Supplementary Note: Stepwise mutation of a two-helix minibinder against a Synechococcus DUF1400 domain-containing protein

The target is a DUF1400 domain-containing protein from Synechococcus, possibly shown here as a single domain. The binder is a 78-residue minibinder. All structures and binding outcomes in this note are computed predictions, and none has been measured.

Target sequence: MPSARHLGLLLSGLLVWTNPAARAAERVVLVVGPFNRSVEVQELRTFSEGAEPQGLIKTALNLANVQHEQARSALNKRVDIPFTLLGRLLYTDVGEAFLGRMAKIFYPRNAPEAGVPALRSGVILSVAQNTGRRLNSVDFLESYPNKEIVVDVPRLIYLLNRLTSIQEVGDFFREPF

Starting binder sequence: MSKEEKIDELMVKFVLDLIKKLEENKEEIEKEVEKKFEKYLKEYGKKSSIYEKIDKFDEIYSGVMNPVMKKVLKNYLN

The site on the target combines a strand region (Leu30 to Arg37) with three helical stretches, around Leu56 to Ala64, Val94 to Lys104 and Val153 to Arg162. It is largely greasy but edged with positive charge from Arg37, Arg101, Lys104, Arg155 and Arg162. In the starting model, binder helix 1 lays Met11, Val12, Phe14, Val15 and Leu16 over the strands and the first helical stretch, with Ile19 against Ile157. Binder helix 2 supplies Asp55 and Asp58 to Lys104 and Arg101, and sets Tyr61, Met65 and Met69 near Tyr158 and Pro154. In each step below, mutations are made to the current lead, meaning the best-ranked design so far.

Record for L10I+V12I, both on binder helix 1. Predicted outcome: no change in affinity, so the current lead stays. Residue 10 touches target Phe35 before and after. Residue 12 keeps Ala60 and Leu63 but exchanges Thr59 for Leu56. Both mutations swap one aliphatic side chain for another, which probably explains the small effect.

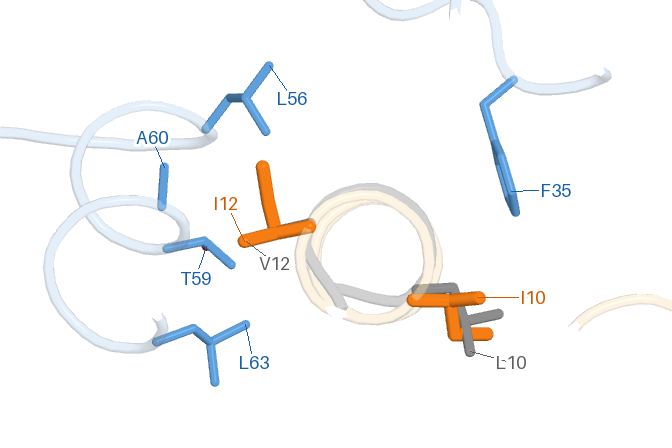
L10I+V12I on binder helix 1, with the old side chains in gray, the new ones in orange and target residues Phe35, Leu56, Thr59, Ala60 and Leu63 in blue. Each close-up shows one of several predicted models, with close polar atoms joined by dashes; the description keeps to bonds found in a majority of the models.

For this binder, K13E+F14R is predicted to hinder binding severely, and the lead is kept. In the lead, Lys13 lies against target Leu63, and Phe14 against Val32 and Phe35. The double mutant has no reliably modelled pose, so its new contacts cannot be read. A likely factor is the charged arginine replacing an aromatic ring on a greasy surface, though the pair is not separated.

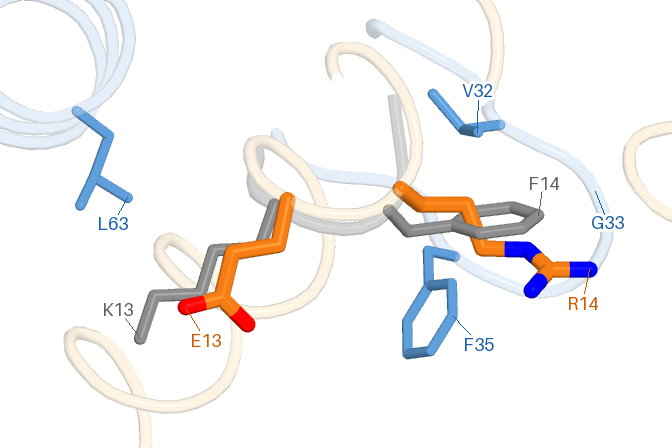
K13E+F14R beside target residues Val32, Gly33, Phe35 and Leu63.

If F57Y+S62A is made on binder helix 2, predicted binding to the target is likely to be better, and the pair enters the current lead. Phe57 makes only marginal contact with target Tyr158 and Arg162, whereas Tyr57 rests against Arg162. Residue 62 stays at the fringe, near Arg155. The more polar tyrosine may suit the arginine better, but the two mutations are not tested apart.

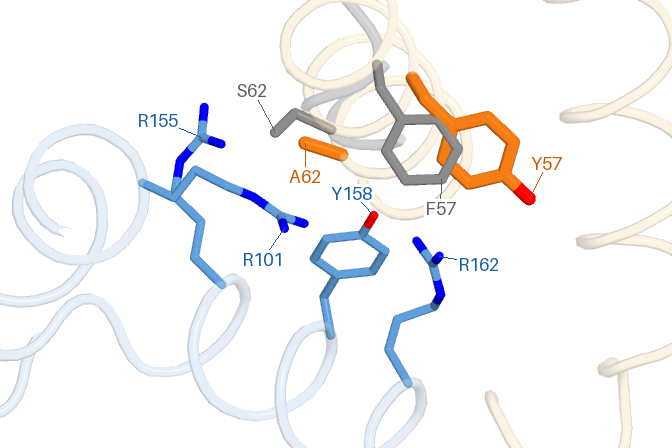
F57Y+S62A near target residues Arg101, Arg155, Tyr158 and Arg162.

M11L+D58F is predicted to impair binding by a large margin, and is dropped. Met11 reaches target Leu30, Val32, Phe35, Arg37 and Leu56, while Asp58 pairs with Arg101 and hydrogen-bonds to Tyr158. No dependable pose emerges for the mutant. Phenylalanine cannot replace aspartate's negative charge beside Arg101, which may account for part of the loss. The share due to M11L is unknown.

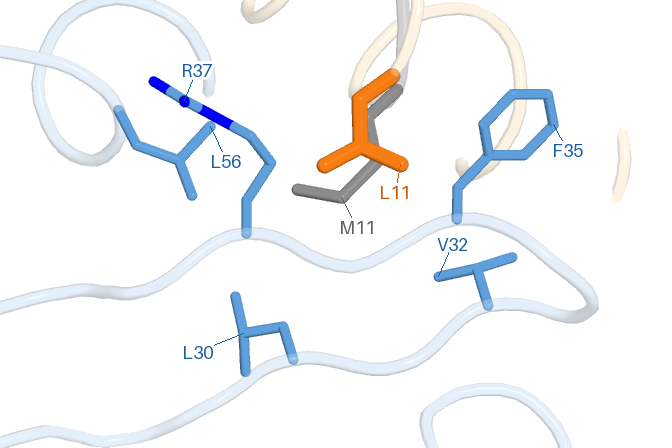
M11L, with target residues Leu30, Val32, Phe35, Arg37 and Leu56.

Following M11I+V15W, predicted binding to the target is greatly reduced, and the lead is unchanged. Met11 has the broad contacts just described, and Val15 sits against target Val32 and Val153. Again the model offers no trustworthy pose to compare. Tryptophan is far larger than valine and may not fit between those residues, but M11I could also contribute.

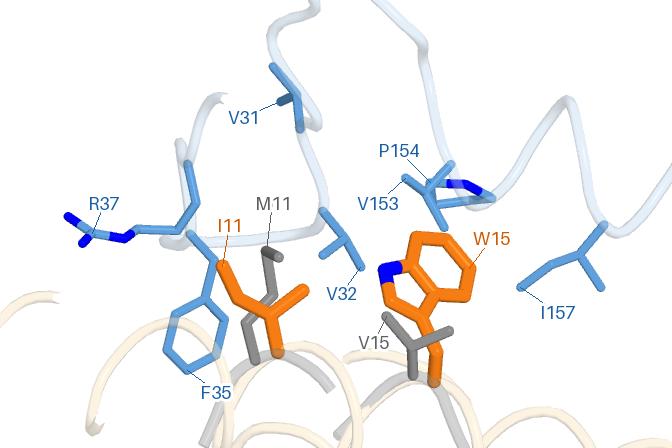
M11I+V15W laid onto the earlier design's pose, with target residues Val31, Val32, Phe35, Arg37, Val153, Pro154 and Ile157.

Record for E4D+L16M. Predicted outcome: no change in affinity, and the lead stands. The backbone of residue 4 hydrogen-bonds to target Arg37 in both versions, and Asp4 adds a salt bridge to the same arginine. Residue 16 remains against Leu63 and Ala64. Methionine is another flexible, greasy side chain, which fits the lack of change there; the added salt bridge brings no visible benefit.

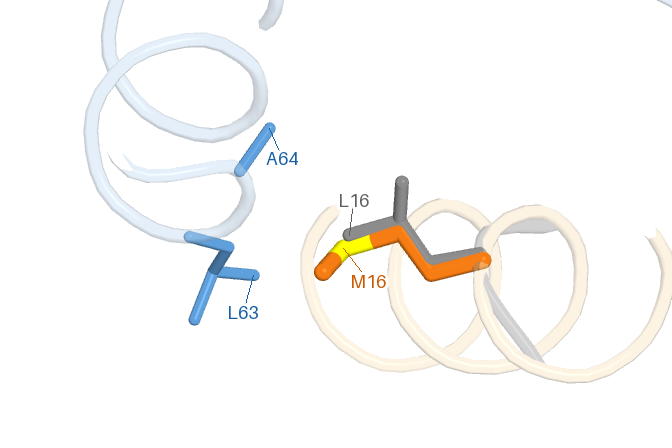
L16M against target residues Leu63 and Ala64.

For this binder, F14I+D55K is predicted to hinder binding, and it is not carried forward. Ile14 keeps target Phe35 but loses Val32. On helix 2, the salt bridge from Asp55 to Lys104 is lost, and Lys55 finds no stable partner. Placing a positive charge near a lysine is probably unfavorable, but the effects of the two mutations cannot be divided.

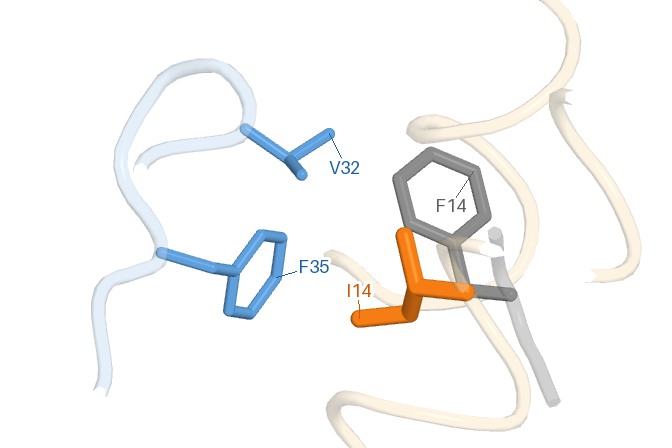
F14I beside target residues Val32 and Phe35.

If M11Y+Y51W is made, predicted binding is likely to be poorer, so the lead remains. Tyr11 holds most of the strand contacts, adds Asn36 and a side-chain hydrogen bond to the backbone of Leu30, but leaves Leu56. Trp51 keeps target Ala97 and gains Val94. Elsewhere, Leu10 leaves Phe35 and Val15 leaves Val32. The bulkier, more rigid tyrosine may disturb these neighbors, though Y51W may also matter.

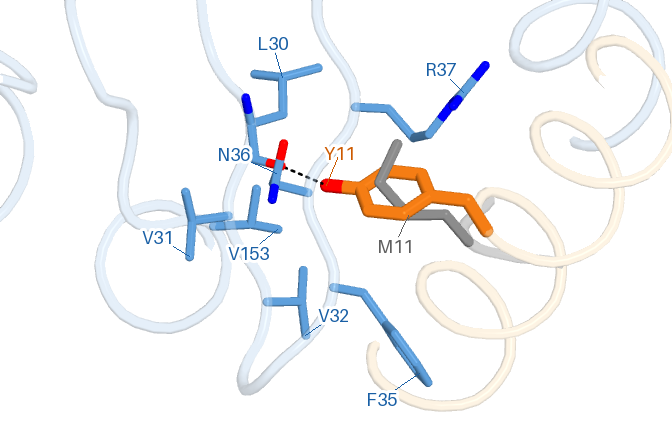
M11Y among target residues Leu30, Val31, Val32, Phe35, Asn36, Arg37 and Val153.

L10I+K56A is predicted to improve binding, and both mutations join the current lead. The contacts do not explain this prediction. Residue 10 touches target Phe35 in either form, and residue 56 on helix 2 has no steady target contact as lysine or alanine. Two contacts even disappear: the Glu4 backbone hydrogen bond to Arg37 and the Met11 contact with Leu30. L10I made no predicted difference when paired with V12I, but K56A is not tested alone.

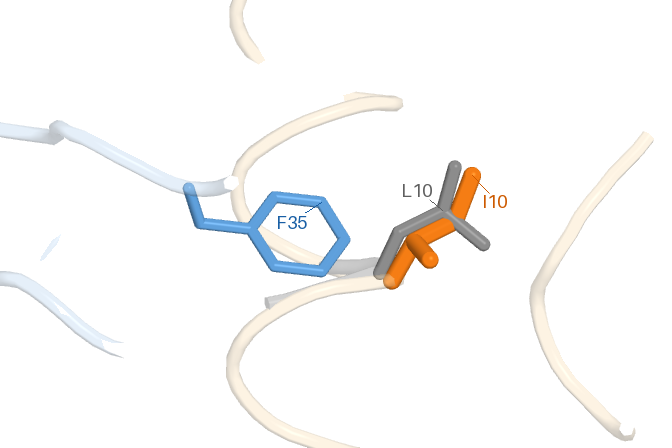
L10I facing target residue Phe35.

Following E59D+M69F, predicted binding is reduced, and the lead is kept. Asp59 retains the salt bridge with target Lys104 but loses the one with Arg155, perhaps because its side chain is shorter. Phe69 still meets Pro154 but no longer Gly33. Asp58 also loses its hydrogen bond to Tyr158. Which mutation matters more is left open by this pair.

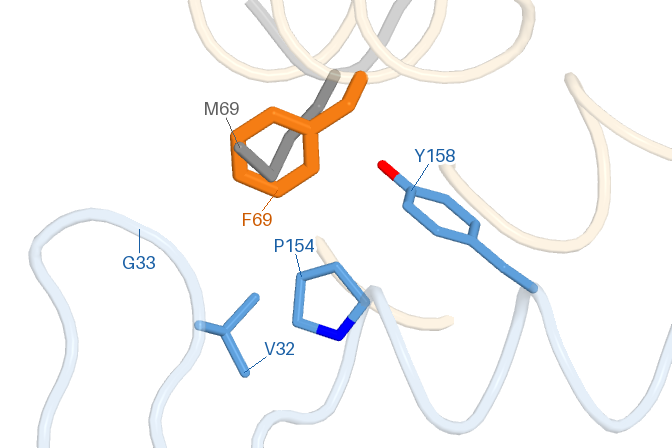
M69F near target residues Val32, Gly33, Pro154 and Tyr158.

Record for I19F+D58T. Predicted outcome: a large loss of affinity, so neither mutation is retained. Before the change, Ile19 rests on target Ile157, while Asp58 forms salt bridges with Arg101 and Arg162 and a hydrogen bond to Tyr158. The mutant lacks a reliable pose. Threonine is uncharged and cannot form those salt bridges, a plausible contribution to the loss.

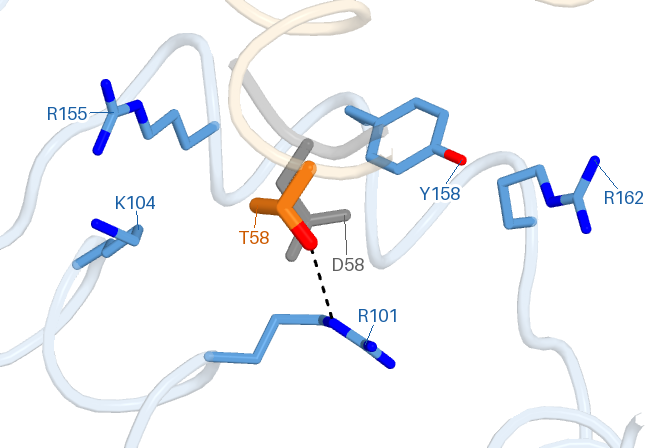
D58T with target residues Arg101, Lys104, Arg155, Tyr158 and Arg162.

For this binder, V12A+Y57W is predicted to hinder binding strongly, and the lead stays. Ala12 retains only target Ala60, having lost Thr59 and Leu63. Residue 57 lies at the margin of Tyr158 and Arg162 both before and after. The smaller side chain at 12 probably leaves greasy surface uncovered, although the effect of Y57W is not isolated.

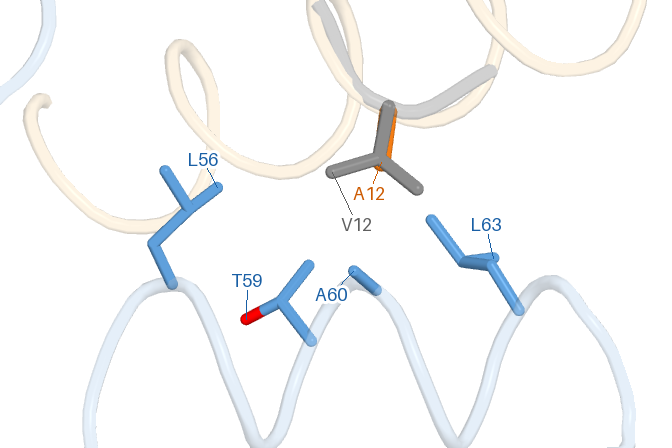
V12A beside target residues Leu56, Thr59, Ala60 and Leu63.

If I19F is made alone, predicted binding is likely to be poorer, and Ile19 is kept. Phe19 still touches target Ile157, and binder Lys26 gains a side-chain hydrogen bond to the backbone of Asn161, but Met65 loses Tyr158. The larger aromatic ring may crowd this spot. The predicted loss is smaller than for I19F+D58T against the same lead, which suggests that D58T carries a cost of its own.

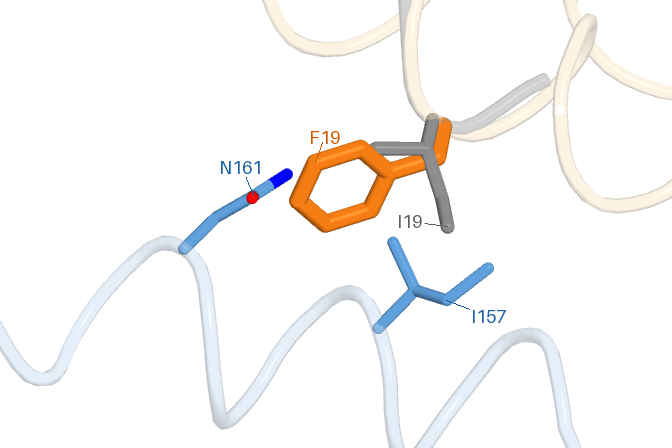
I19F near target residues Ile157 and Asn161.

M65A on binder helix 2 is predicted to improve binding, and it becomes part of the current lead. Met65 touches target Pro154 and Tyr158; Ala65 keeps only Tyr158. Around it, however, Leu22 and Ala62 now meet Tyr158, and Asn66 hydrogen-bonds to it, while Asp58 gives up its own hydrogen bond there. A small residue at 65 may leave room for these neighbors.

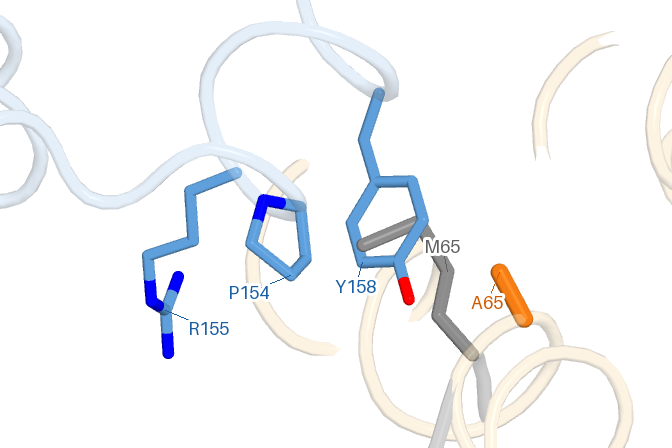
M65A with target residues Pro154, Arg155 and Tyr158.

Following I7E+E59D, predicted binding is unaltered, and the lead stands. Glu7 stays against target Arg37 and adds a salt bridge, as its negative charge allows. Asp59 keeps Lys104 but loses Arg155. A gain at one end may offset a loss at the other, but the pair cannot show this.

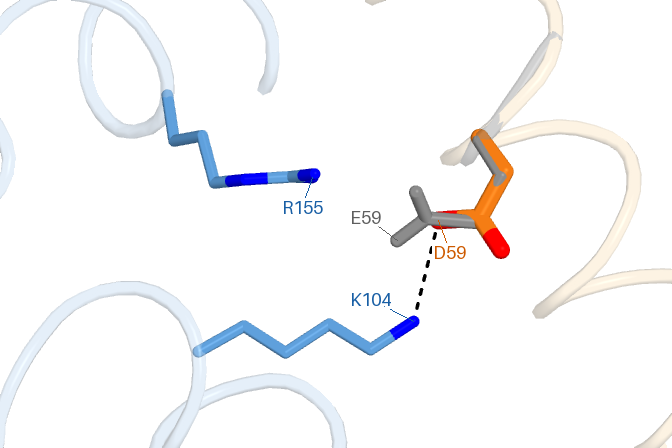
E59D with target residues Lys104 and Arg155.

Record for M69K. Predicted outcome: no change in affinity, so Met69 remains in the lead. Both side chains lie against target Pro154, and Asp58 additionally touches Arg101. Lysine's long aliphatic portion may stand in for methionine at this position.

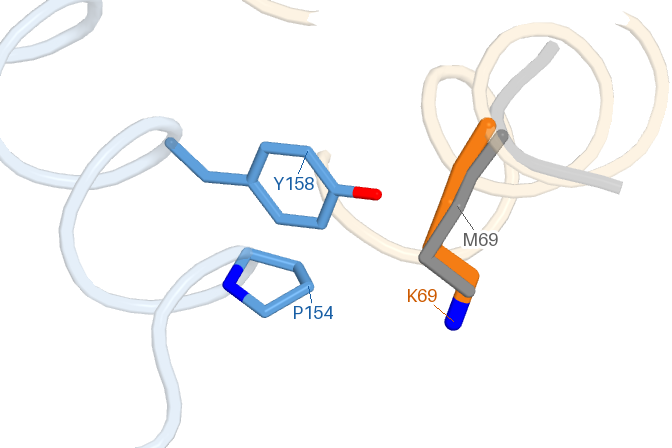
M69K beside target residues Pro154 and Tyr158.

For this binder, I7E+Y51D is predicted to be binding-neutral, and the lead is retained. Glu7 again adds a salt bridge with target Arg37. Asp51 keeps Ala97 but loses Val94, and the salt bridges from Asp55 to Lys104 and from Asp58 to Arg101 disappear. The new charge pairing at Arg37 may compensate for these losses, but neither mutation is isolated.

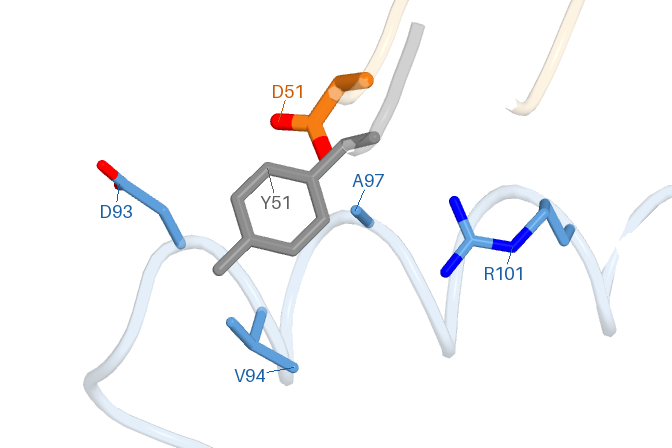
Y51D near target residues Asp93, Val94, Ala97 and Arg101.

If D58Q+A65Y is made, predicted binding is likely to be much poorer, and the lead is unchanged. The binder shifts on the target. Gln58 hydrogen-bonds to the backbone of Arg101 and lies against Lys104, but the salt bridges with Arg101 and Arg162 are gone. Tyr65 meets Pro154 where Ala65 met Tyr158, and Asn66 loses its hydrogen bond to Tyr158. Loss of charge at 58 and added bulk at 65 are both plausible causes.

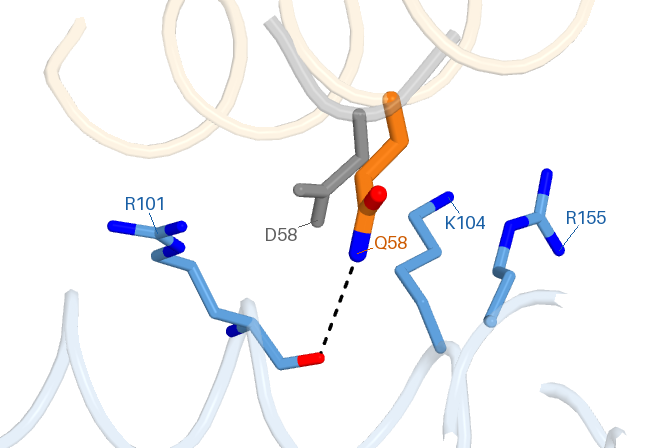
D58Q, with the old binder laid onto the new pose and target residues Arg101, Lys104 and Arg155.

The best design overall is therefore the lead carrying F57Y, S62A, L10I, K56A and M65A, which is predicted to bind far better than the starting design.

Final binder sequence: MSKEEKIDEIMVKFVLDLIKKLEENKEEIEKEVEKKFEKYLKEYGKKSSIYEKIDAYDEIYAGVANPVMKKVLKNYLN

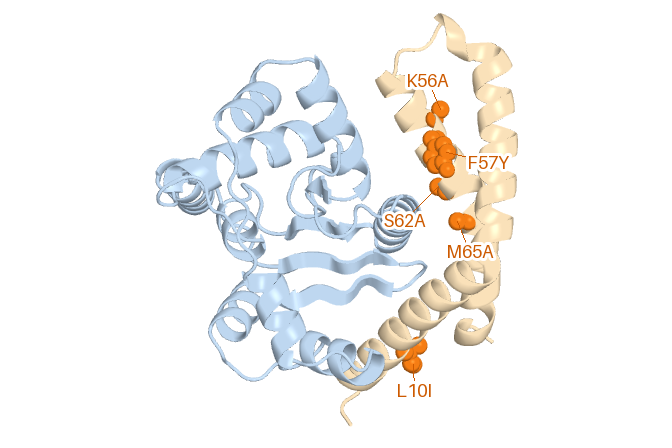
The whole final complex, with the target in pale blue, the binder in pale orange and the side chains that differ from the start as orange spheres.

Taken together, the predictions favor a binder that sets a greasy helix against the target's strands and first helical stretch, and a partly acidic helix against its arginines and lysine. On helix 1, they favor methionine at 11, since leucine, isoleucine and tyrosine all accompany losses, though always with a second mutation. Phenylalanine at 14 and a branched aliphatic residue at 12 also look preferable; arginine or isoleucine at 14 and alanine at 12 appear only in weaker pairs. Position 19 favors isoleucine over phenylalanine, one of the clearer lessons because I19F is tested alone. Positions 10 and 16 tolerate similar greasy side chains, and 7 accepts isoleucine or glutamate beside Arg37.

On helix 2, aspartate at 58 looks important for Arg101 and Arg162: phenylalanine, threonine and glutamine all accompany large predicted losses. An acid at 55 suits Lys104, but that salt bridge also vanishes in pairs with no predicted loss, so its weight is uncertain. Alanine at 65 is favored over methionine, again from a mutation tested alone, and the poor result with tyrosine is consistent with a need for a small side chain near Tyr158. Position 69 accepts methionine or lysine, with phenylalanine doubtful. Tyrosine at 57 belongs to a favorable pair, but its own share is unknown. By these predictions, the main things to avoid are uncharged replacements at 58, extra bulk at 19 or 65 and, more tentatively, positive charge facing Lys104.